Designing a minibinder for Rhodococcus LigD

The target is the multifunctional non-homologous end joining protein LigD from Rhodococcus.

Target sequence: MRLIAPMLATAGTLPDDTAERPWSFEMKYDGCRMLASVGGGHEPVLWTRAMNVVTPSYPEIAEALTAAFGGRGRIVLDGEVVVLDHGKPSFGLLQRRMGVAHATKPLQRRIPVTFLPFDVLVLDDLDLMSASYLDRRAKLTELDSIIQDVGGLPITAPPHWEFTLPSDTCRTRG

Starting binder: QDRQEFRFTPADETPGYRDRDDDDDDDDDDRPHYVVVEANDSQLRRLERAKERNDRRRRRRRR

All structures and binding effects described here are computed, not measured.

Say we engineer Thr9→Val + Thr14→Pro + Gly16→Ala into the binder. Gain, loss, or no real change in binding?

Result: No real change is predicted. Val9 keeps threonine's backbone hydrogen bond to target Ser24 and its contact with Tyr133. Pro14 still rests on target Ser130, and Ala16 still only grazes target Met7. The starting design remains the baseline, which changes only when a variant beats it.

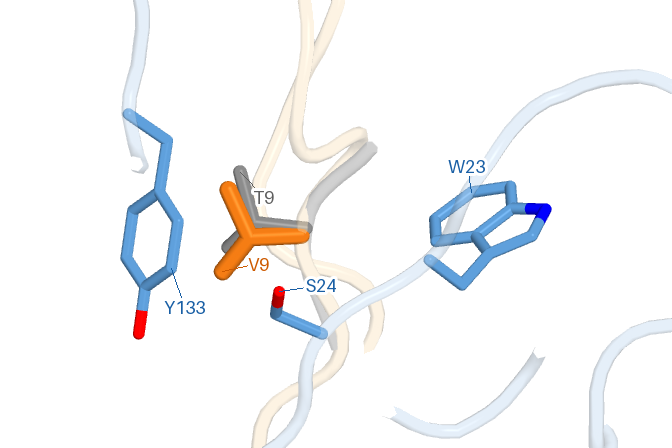
Thr9→Val beside target Trp23, Ser24 and Tyr133, with the old side chain gray, the new one orange and target residues blue. These views use one predicted model apiece and draw its polar contacts as dashes; the text counts only contacts that most of the models share.

If the baseline acquires Val36→Ser + Val37→Ser + Asn54→Lys, which way does binding move?

Result: Sharply downward, most likely, and the binder cannot be placed reliably. The valines in its second strand lie against target Lys28, Thr13 and Leu14, so small, polar serines may sacrifice packing. Replacing Asn54, which bonds to target Glu162's backbone, could also contribute.

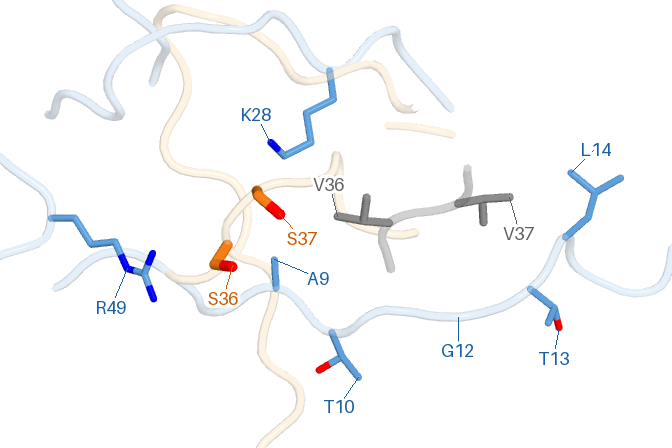
Val36→Ser + Val37→Ser overlaid on the baseline pose, near target Thr13, Leu14 and Lys28.

If the binder carries Arg7→Lys + Thr14→Asp + Tyr34→Leu, does binding get stronger?

Result: No, it is predicted to weaken. Leu34 lacks tyrosine's contact with target Phe118 and its hydrogen bonds to Leu8 and Asp119, while Asp14 only brushes target Ser130. Lys7 adds a salt bridge to target Glu26, apparently too little compensation.

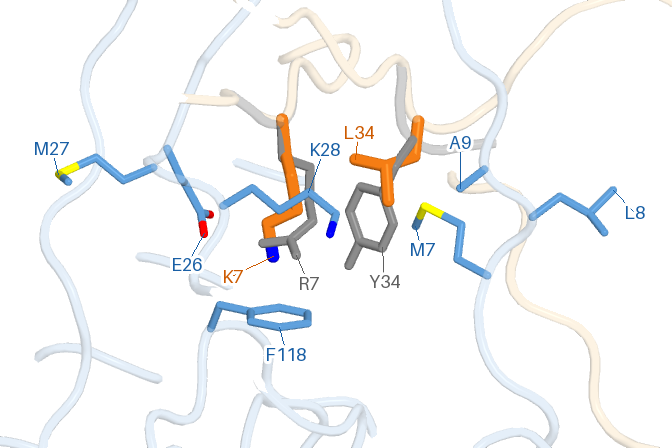
Tyr34→Leu + Arg7→Lys with target Leu8, Glu26 and Phe118.

Does Glu5→Asp + Phe8→Leu + Ala11→Val improve complementarity at the interface?

Result: No, modelled binding worsens. The shorter Asp5 loses the salt bridge to target Lys28, and Leu8 misses target Pro15 and Phe163, which phenylalanine reaches. These losses seem to outweigh Val11's added contacts with target Trp23 and Ser24.

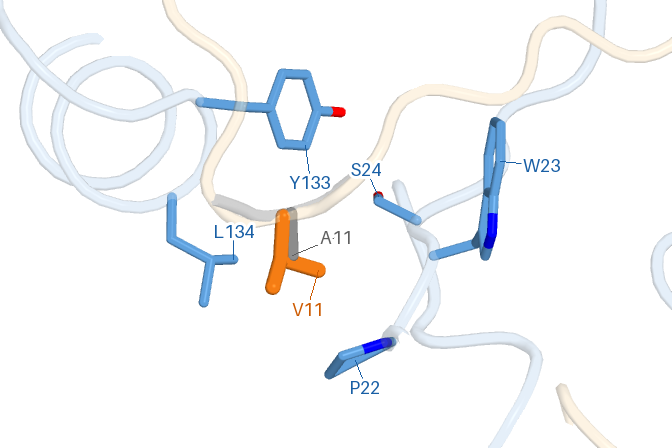
Ala11→Val among target Pro22, Trp23, Ser24 and Leu134.

Say we introduce Glu5→Ile + Phe8→Asp + Arg53→Ala. Gain, loss, or no real change?

Result: A large predicted loss, with no dependable bound structure. Phe8 normally nestles among target Leu14, Pro15, Trp23, Phe25 and Phe163, a greasy patch where aspartate's charge is probably costly. Ile5 also cannot form a salt bridge with target Lys28.

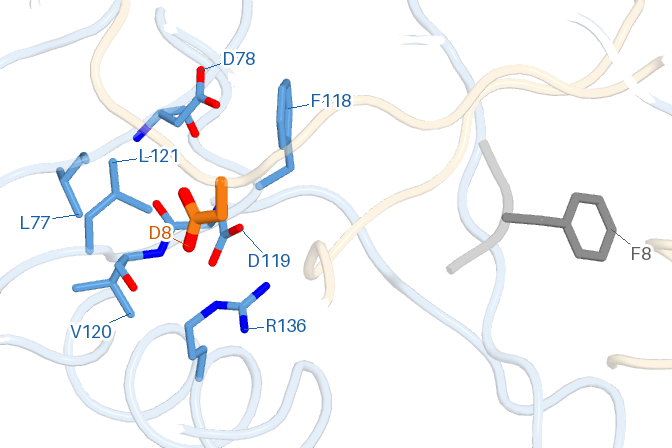
Phe8→Asp overlaid on the baseline pose, with target Asp78, Phe118 and Asp119.

Suppose the baseline acquires Arg46→Asn + Asp55→Val + Arg58→Lys. Which way does binding move?

Result: Downward, most likely. In the binder's helix, Arg46 touches target Leu14 and pairs with Asp17, while Arg58 bonds to target His160's backbone. Neither replacement holds a lasting contact, perhaps for lack of reach. Position 55 makes none before or after.

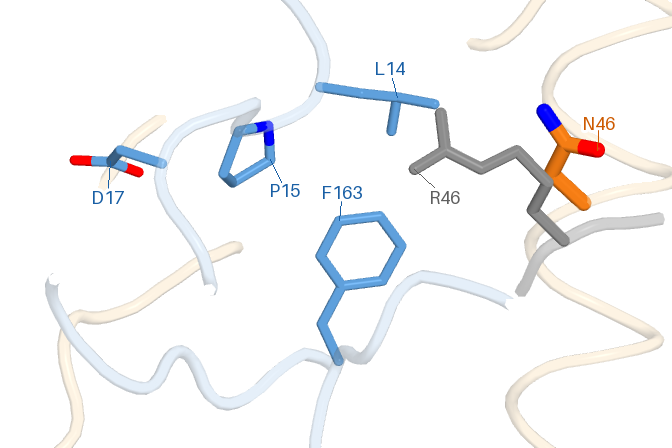
Arg46→Asn with target Leu14, Asp17 and Phe163.

If the binder carries Pro10→Arg + Asp12→Leu + Val36→Glu, does it bind more tightly?

Result: Yes, predicted binding strengthens. Arg10 adds a hydrogen bond to target Arg21's backbone despite their like charges. Leu12 gives up a salt bridge with that arginine but reaches target Pro166. Glu36 keeps the strand pairing and adds contact with target Ala9. No mutation can be credited alone, and all three enter the baseline.

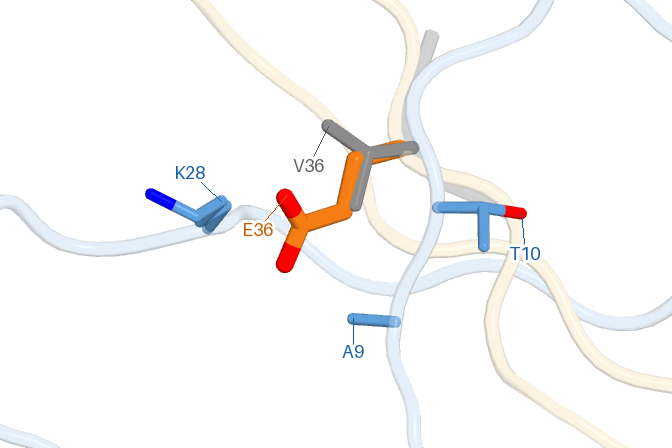
Val36→Glu beside target Ala9, Thr10 and Lys28.

Does Arg7→Glu + Gly16→Phe + Arg20→Glu improve the fit to the target?

Result: No, computed binding is far worse, and no convincing complex emerges. The baseline's Arg7 forms salt bridges with target Glu26 and Glu80, so reversing its charge probably brings repulsion. A bulky Phe16 may also strain the binder's loop.

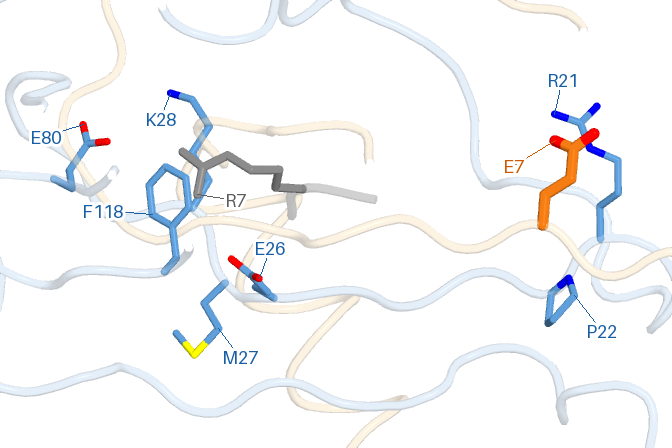
Arg7→Glu overlaid on the baseline pose, near target Glu26, Glu80 and Phe118.

Say we make Glu13→Ala + Arg18→Ala + Pro32→Asn. Gain, loss, or no real change?

Result: A predicted loss. Ala13 drops the salt bridge to target Arg21, and Ala18 loses a backbone hydrogen bond to target Ala5. New contacts, including Asn32 against target Met7, apparently cannot replace these loop anchors.

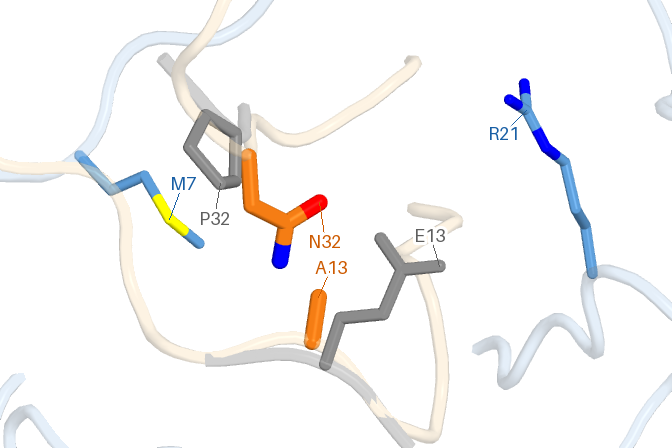
Glu13→Ala + Pro32→Asn with target Met7 and Arg21.

If the baseline acquires Tyr17→Gln + Arg46→Ser + Arg61→Gln, where does binding go?

Result: Downward, most likely. Tyr17 lies among target Ile4, Pro6, Met7, Leu121 and Met129 and hydrogen-bonds to Asp78 and Asp119. Glutamine keeps none of this, suggesting that the site suits a ring with a polar tip. Ser46 also lets go of target Leu14 and Asp17.

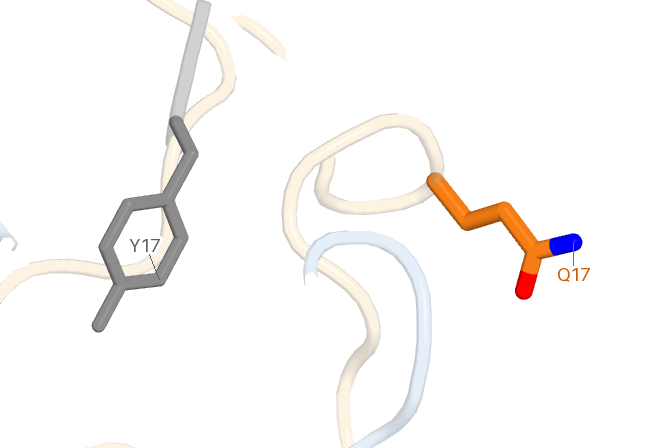
Tyr17→Gln, with the baseline binder overlaid on the variant's pose.

With Glu5→Trp + Glu36→Ser + Asn54→Trp, does binding get stronger?

Result: No, it is expected to weaken greatly. Trp5 rests on target Met27, abandoning the backbone bond and salt bridge to Lys28. Ser36 keeps its backbone bonds but no longer covers target Ala9 and Lys28. Trp54 gains contact with target Phe163 while losing the hydrogen bond to Glu162.

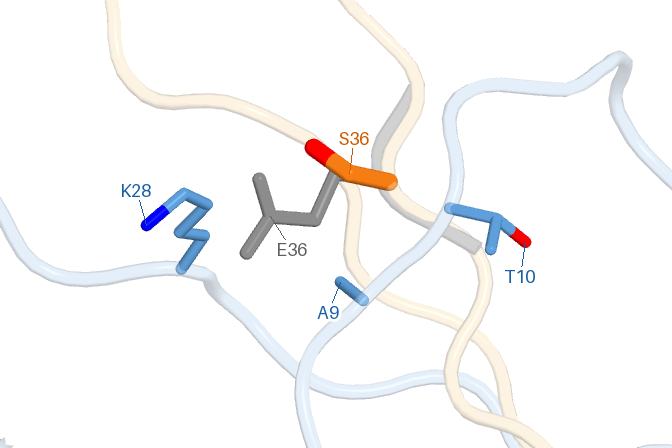
Glu36→Ser beside target Ala9, Thr10 and Lys28.

Does Thr9→Val + Lys51→Met + Asn54→Ser improve complementarity?

Result: Yes, modelled binding improves, and all three join the baseline. Val9 adds packing against target Ser24. Met51 touches target Phe25 and Trp161 as lysine does, but an uncharged chain may suit those rings better. Ser54 preserves asparagine's contacts. Elsewhere, binder Gln4 and Arg58 gain hydrogen bonds to target Lys28 and His160, respectively. Val9 also appears in the earlier neutral variant, so its own contribution is uncertain.

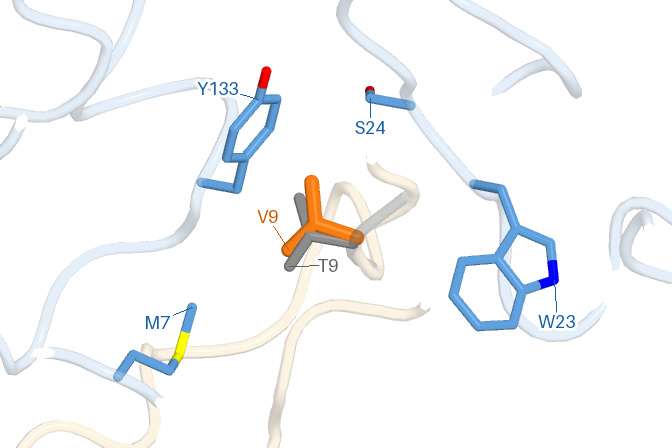
Thr9→Val with target Met7, Trp23, Ser24 and Tyr133.

Say we engineer in Arg10→Thr + Tyr34→Phe + Arg58→Trp. Gain, loss, or no real change?

Result: A large predicted loss. Thr10 forfeits the hydrogen bond to target Arg21, Phe34 loses target Leu8 and Phe118, and Trp58 leaves target His160. With separate regions loosening together, the blame cannot be assigned to one.

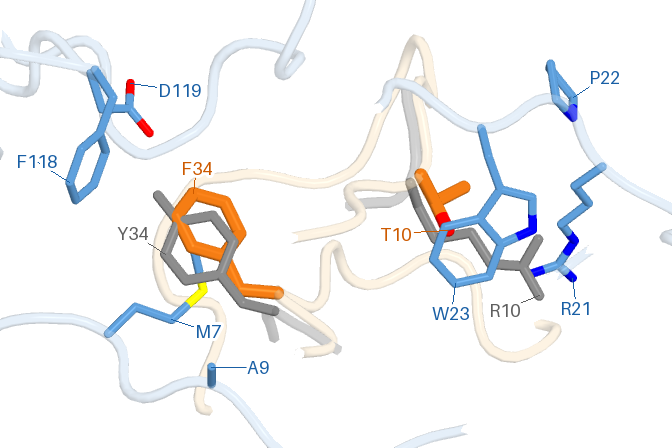
Tyr34→Phe + Arg10→Thr with target Met7, Arg21, Trp23 and Phe118.

Suppose the baseline acquires Arg10→Tyr + Thr14→Val + Arg61→Lys. Which way does binding move?

Result: Steeply downward, most likely. The binder shifts: Tyr10 pairs with target Glu26, and Val14 with target Pro22, places previously held by binder Arg7 and Ala11. This suggests that the first strand slips out of register. Lys61 also lacks arginine's salt bridge to target Glu162.

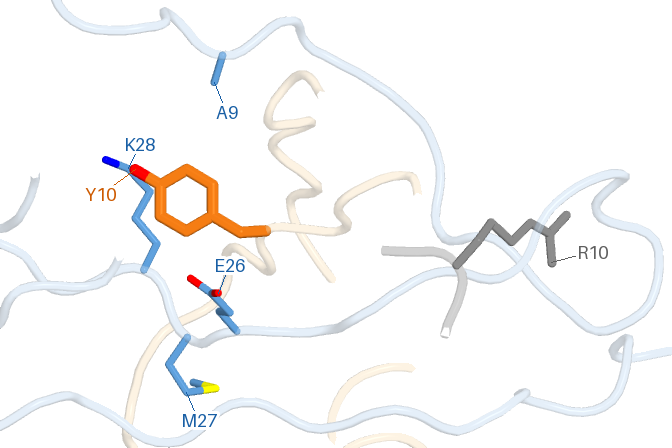
Arg10→Tyr near target Glu26 and Lys28, with the baseline binder overlaid on the variant's pose.

If the binder carries Arg10→Leu + His33→Pro + Tyr34→Trp, does binding strengthen?

Result: No, it is predicted to weaken. Leu10 retains target Trp23 but loses Arg21, and Pro33 gives up histidine's hydrogen bond to target Thr10. Trp34 preserves tyrosine's packing without the backbone bond to target Leu8. Packing alone seems insufficient here.

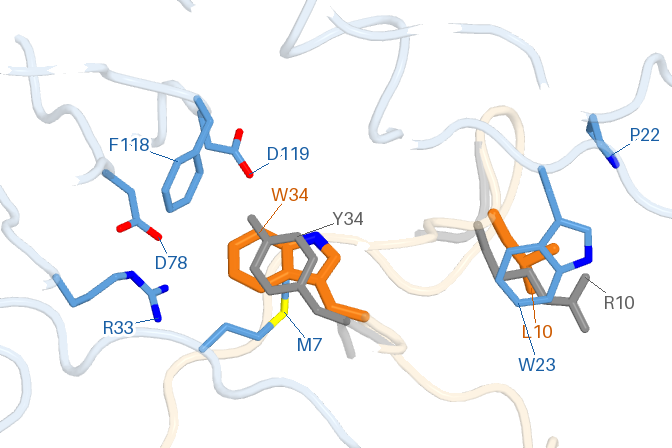
Tyr34→Trp + Arg10→Leu with target Met7, Trp23 and Phe118.

Does Pro32→Leu + Val35→Lys + Asp55→Trp make the surfaces more complementary?

Result: No, computed binding worsens greatly. Lys35 occupies valine's spot against target Gly12 and Trp23, plausibly putting a charge in nonpolar surroundings. Trp55 loses aspartate's hydrogen bond to target Trp161, and binder Arg58 and Arg61 lose polar contacts too.

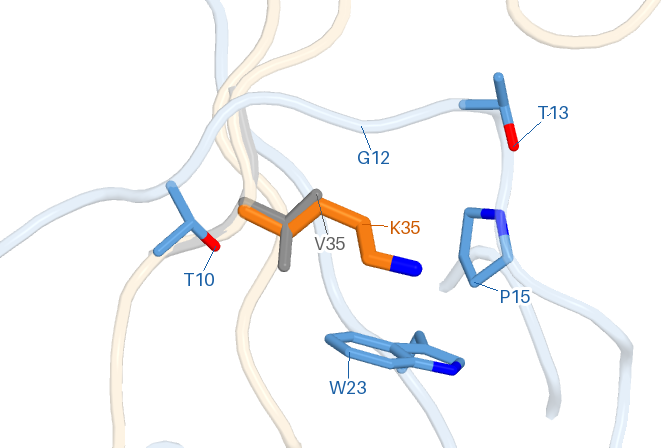
Val35→Lys beside target Gly12, Pro15 and Trp23.

Say we introduce Arg10→Lys + Gly16→Ala + Glu36→Asp. Gain, loss, or no real change?

Result: A predicted loss. Lys10 keeps a positive charge near target Arg21 without the hydrogen bond that may offset it. Asp36 gains a salt bridge to target Lys28, but binder Arg7 leaves target Phe118 and sits near the target's like-charged Lys28 and Arg33.

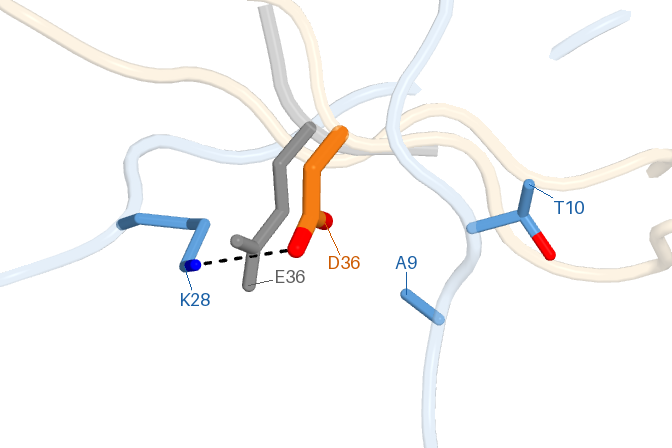
Glu36→Asp beside target Ala9, Thr10 and Lys28.

If the baseline acquires Leu12→Tyr + Gln43→Arg + Leu47→Phe, which direction does binding take?

Result: Far downward, most likely. Leu47 fits against target Leu14, Phe25 and Phe163, and Leu12 against target Pro22. Larger rings might crowd these sites, but the variant's placement is too uncertain for its contacts to supply an explanation.

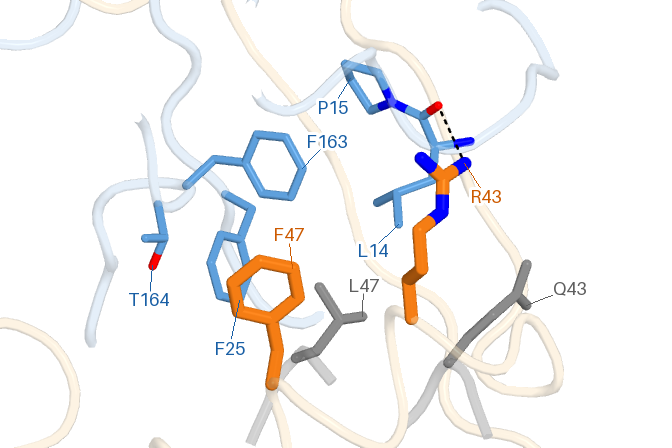
Leu47→Phe + Gln43→Arg overlaid on the baseline pose, near target Leu14, Phe25 and Phe163.

With Arg7→Trp + Arg20→Asn + Arg46→Thr, does the binder hold on more strongly?

Result: No, predicted binding is much weaker. Trp7 cannot make arginine's salt bridges to target Glu26 and Glu80, and Thr46 loses target Leu14. The first strand appears to slide along, with binder Phe6 and Phe8 taking over the backbone bonds to target Lys28 and Glu26.

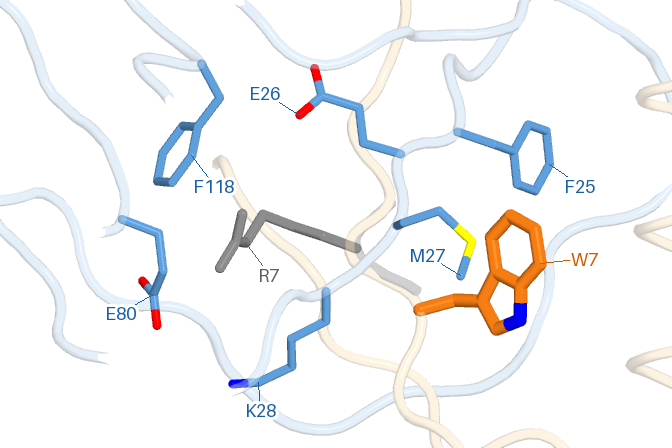
Arg7→Trp with target Phe25, Glu26, Met27 and Glu80.

The best design overall carries Thr9→Val + Pro10→Arg + Asp12→Leu + Val36→Glu + Lys51→Met + Asn54→Ser. It is predicted to bind far better than the starting design, with a confidently modelled interface.

Final binder: QDRQEFRFVRALETPGYRDRDDDDDDDDDDRPHYVEVEANDSQLRRLERAMERSDRRRRRRRR

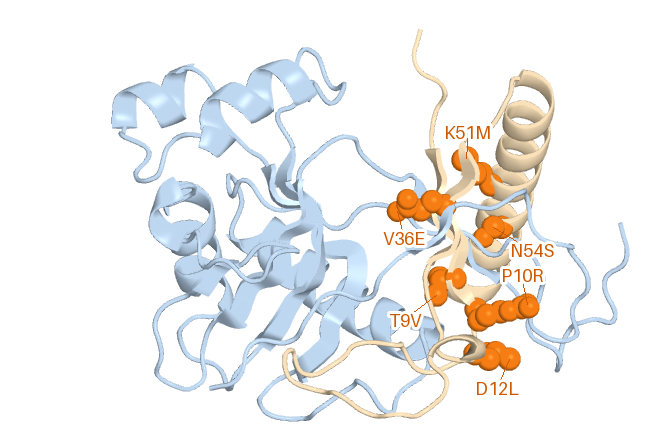
The final complex, with the target pale blue, the binder pale orange and side chains that differ from the start as orange spheres.

The predictions favor a binder that pairs one strand with target Ser24, Glu26 and Lys28, and another with target Leu8, Thr10 and Gly12. Because the mutations come in groups, preferences at single positions are inferences. The first strand does best with Glu5 reaching target Lys28, Arg7 meeting the target's acidic Glu26 and Glu80, aromatic Phe8 filling the patch around target Trp23 and Phe25, and Arg10 bonding to target Arg21's backbone. The second favors Tyr34 against target Phe118, nonpolar valines at 35 and 37, and Glu36 lying across target Ala9 and Lys28.

In the binder's loop, the predictions favor Glu13 pairing with target Arg21, and Tyr17 combining ring packing with hydrogen bonds to target Asp78 and Asp119. In its helix, they favor nonpolar Leu47 and Met51 against target Phe25 and its aromatic neighbours, a small polar residue at 54, and arginines reaching target His160 and Glu162.

They argue against putting charges at binder positions 8 and 35, reversing the charge at 7, trimming the second strand to serines, or replacing either interface tyrosine. New aromatic residues at 7 and 10 accompany a shifted pose, and even swaps that preserve charge can cost a hydrogen bond or salt bridge.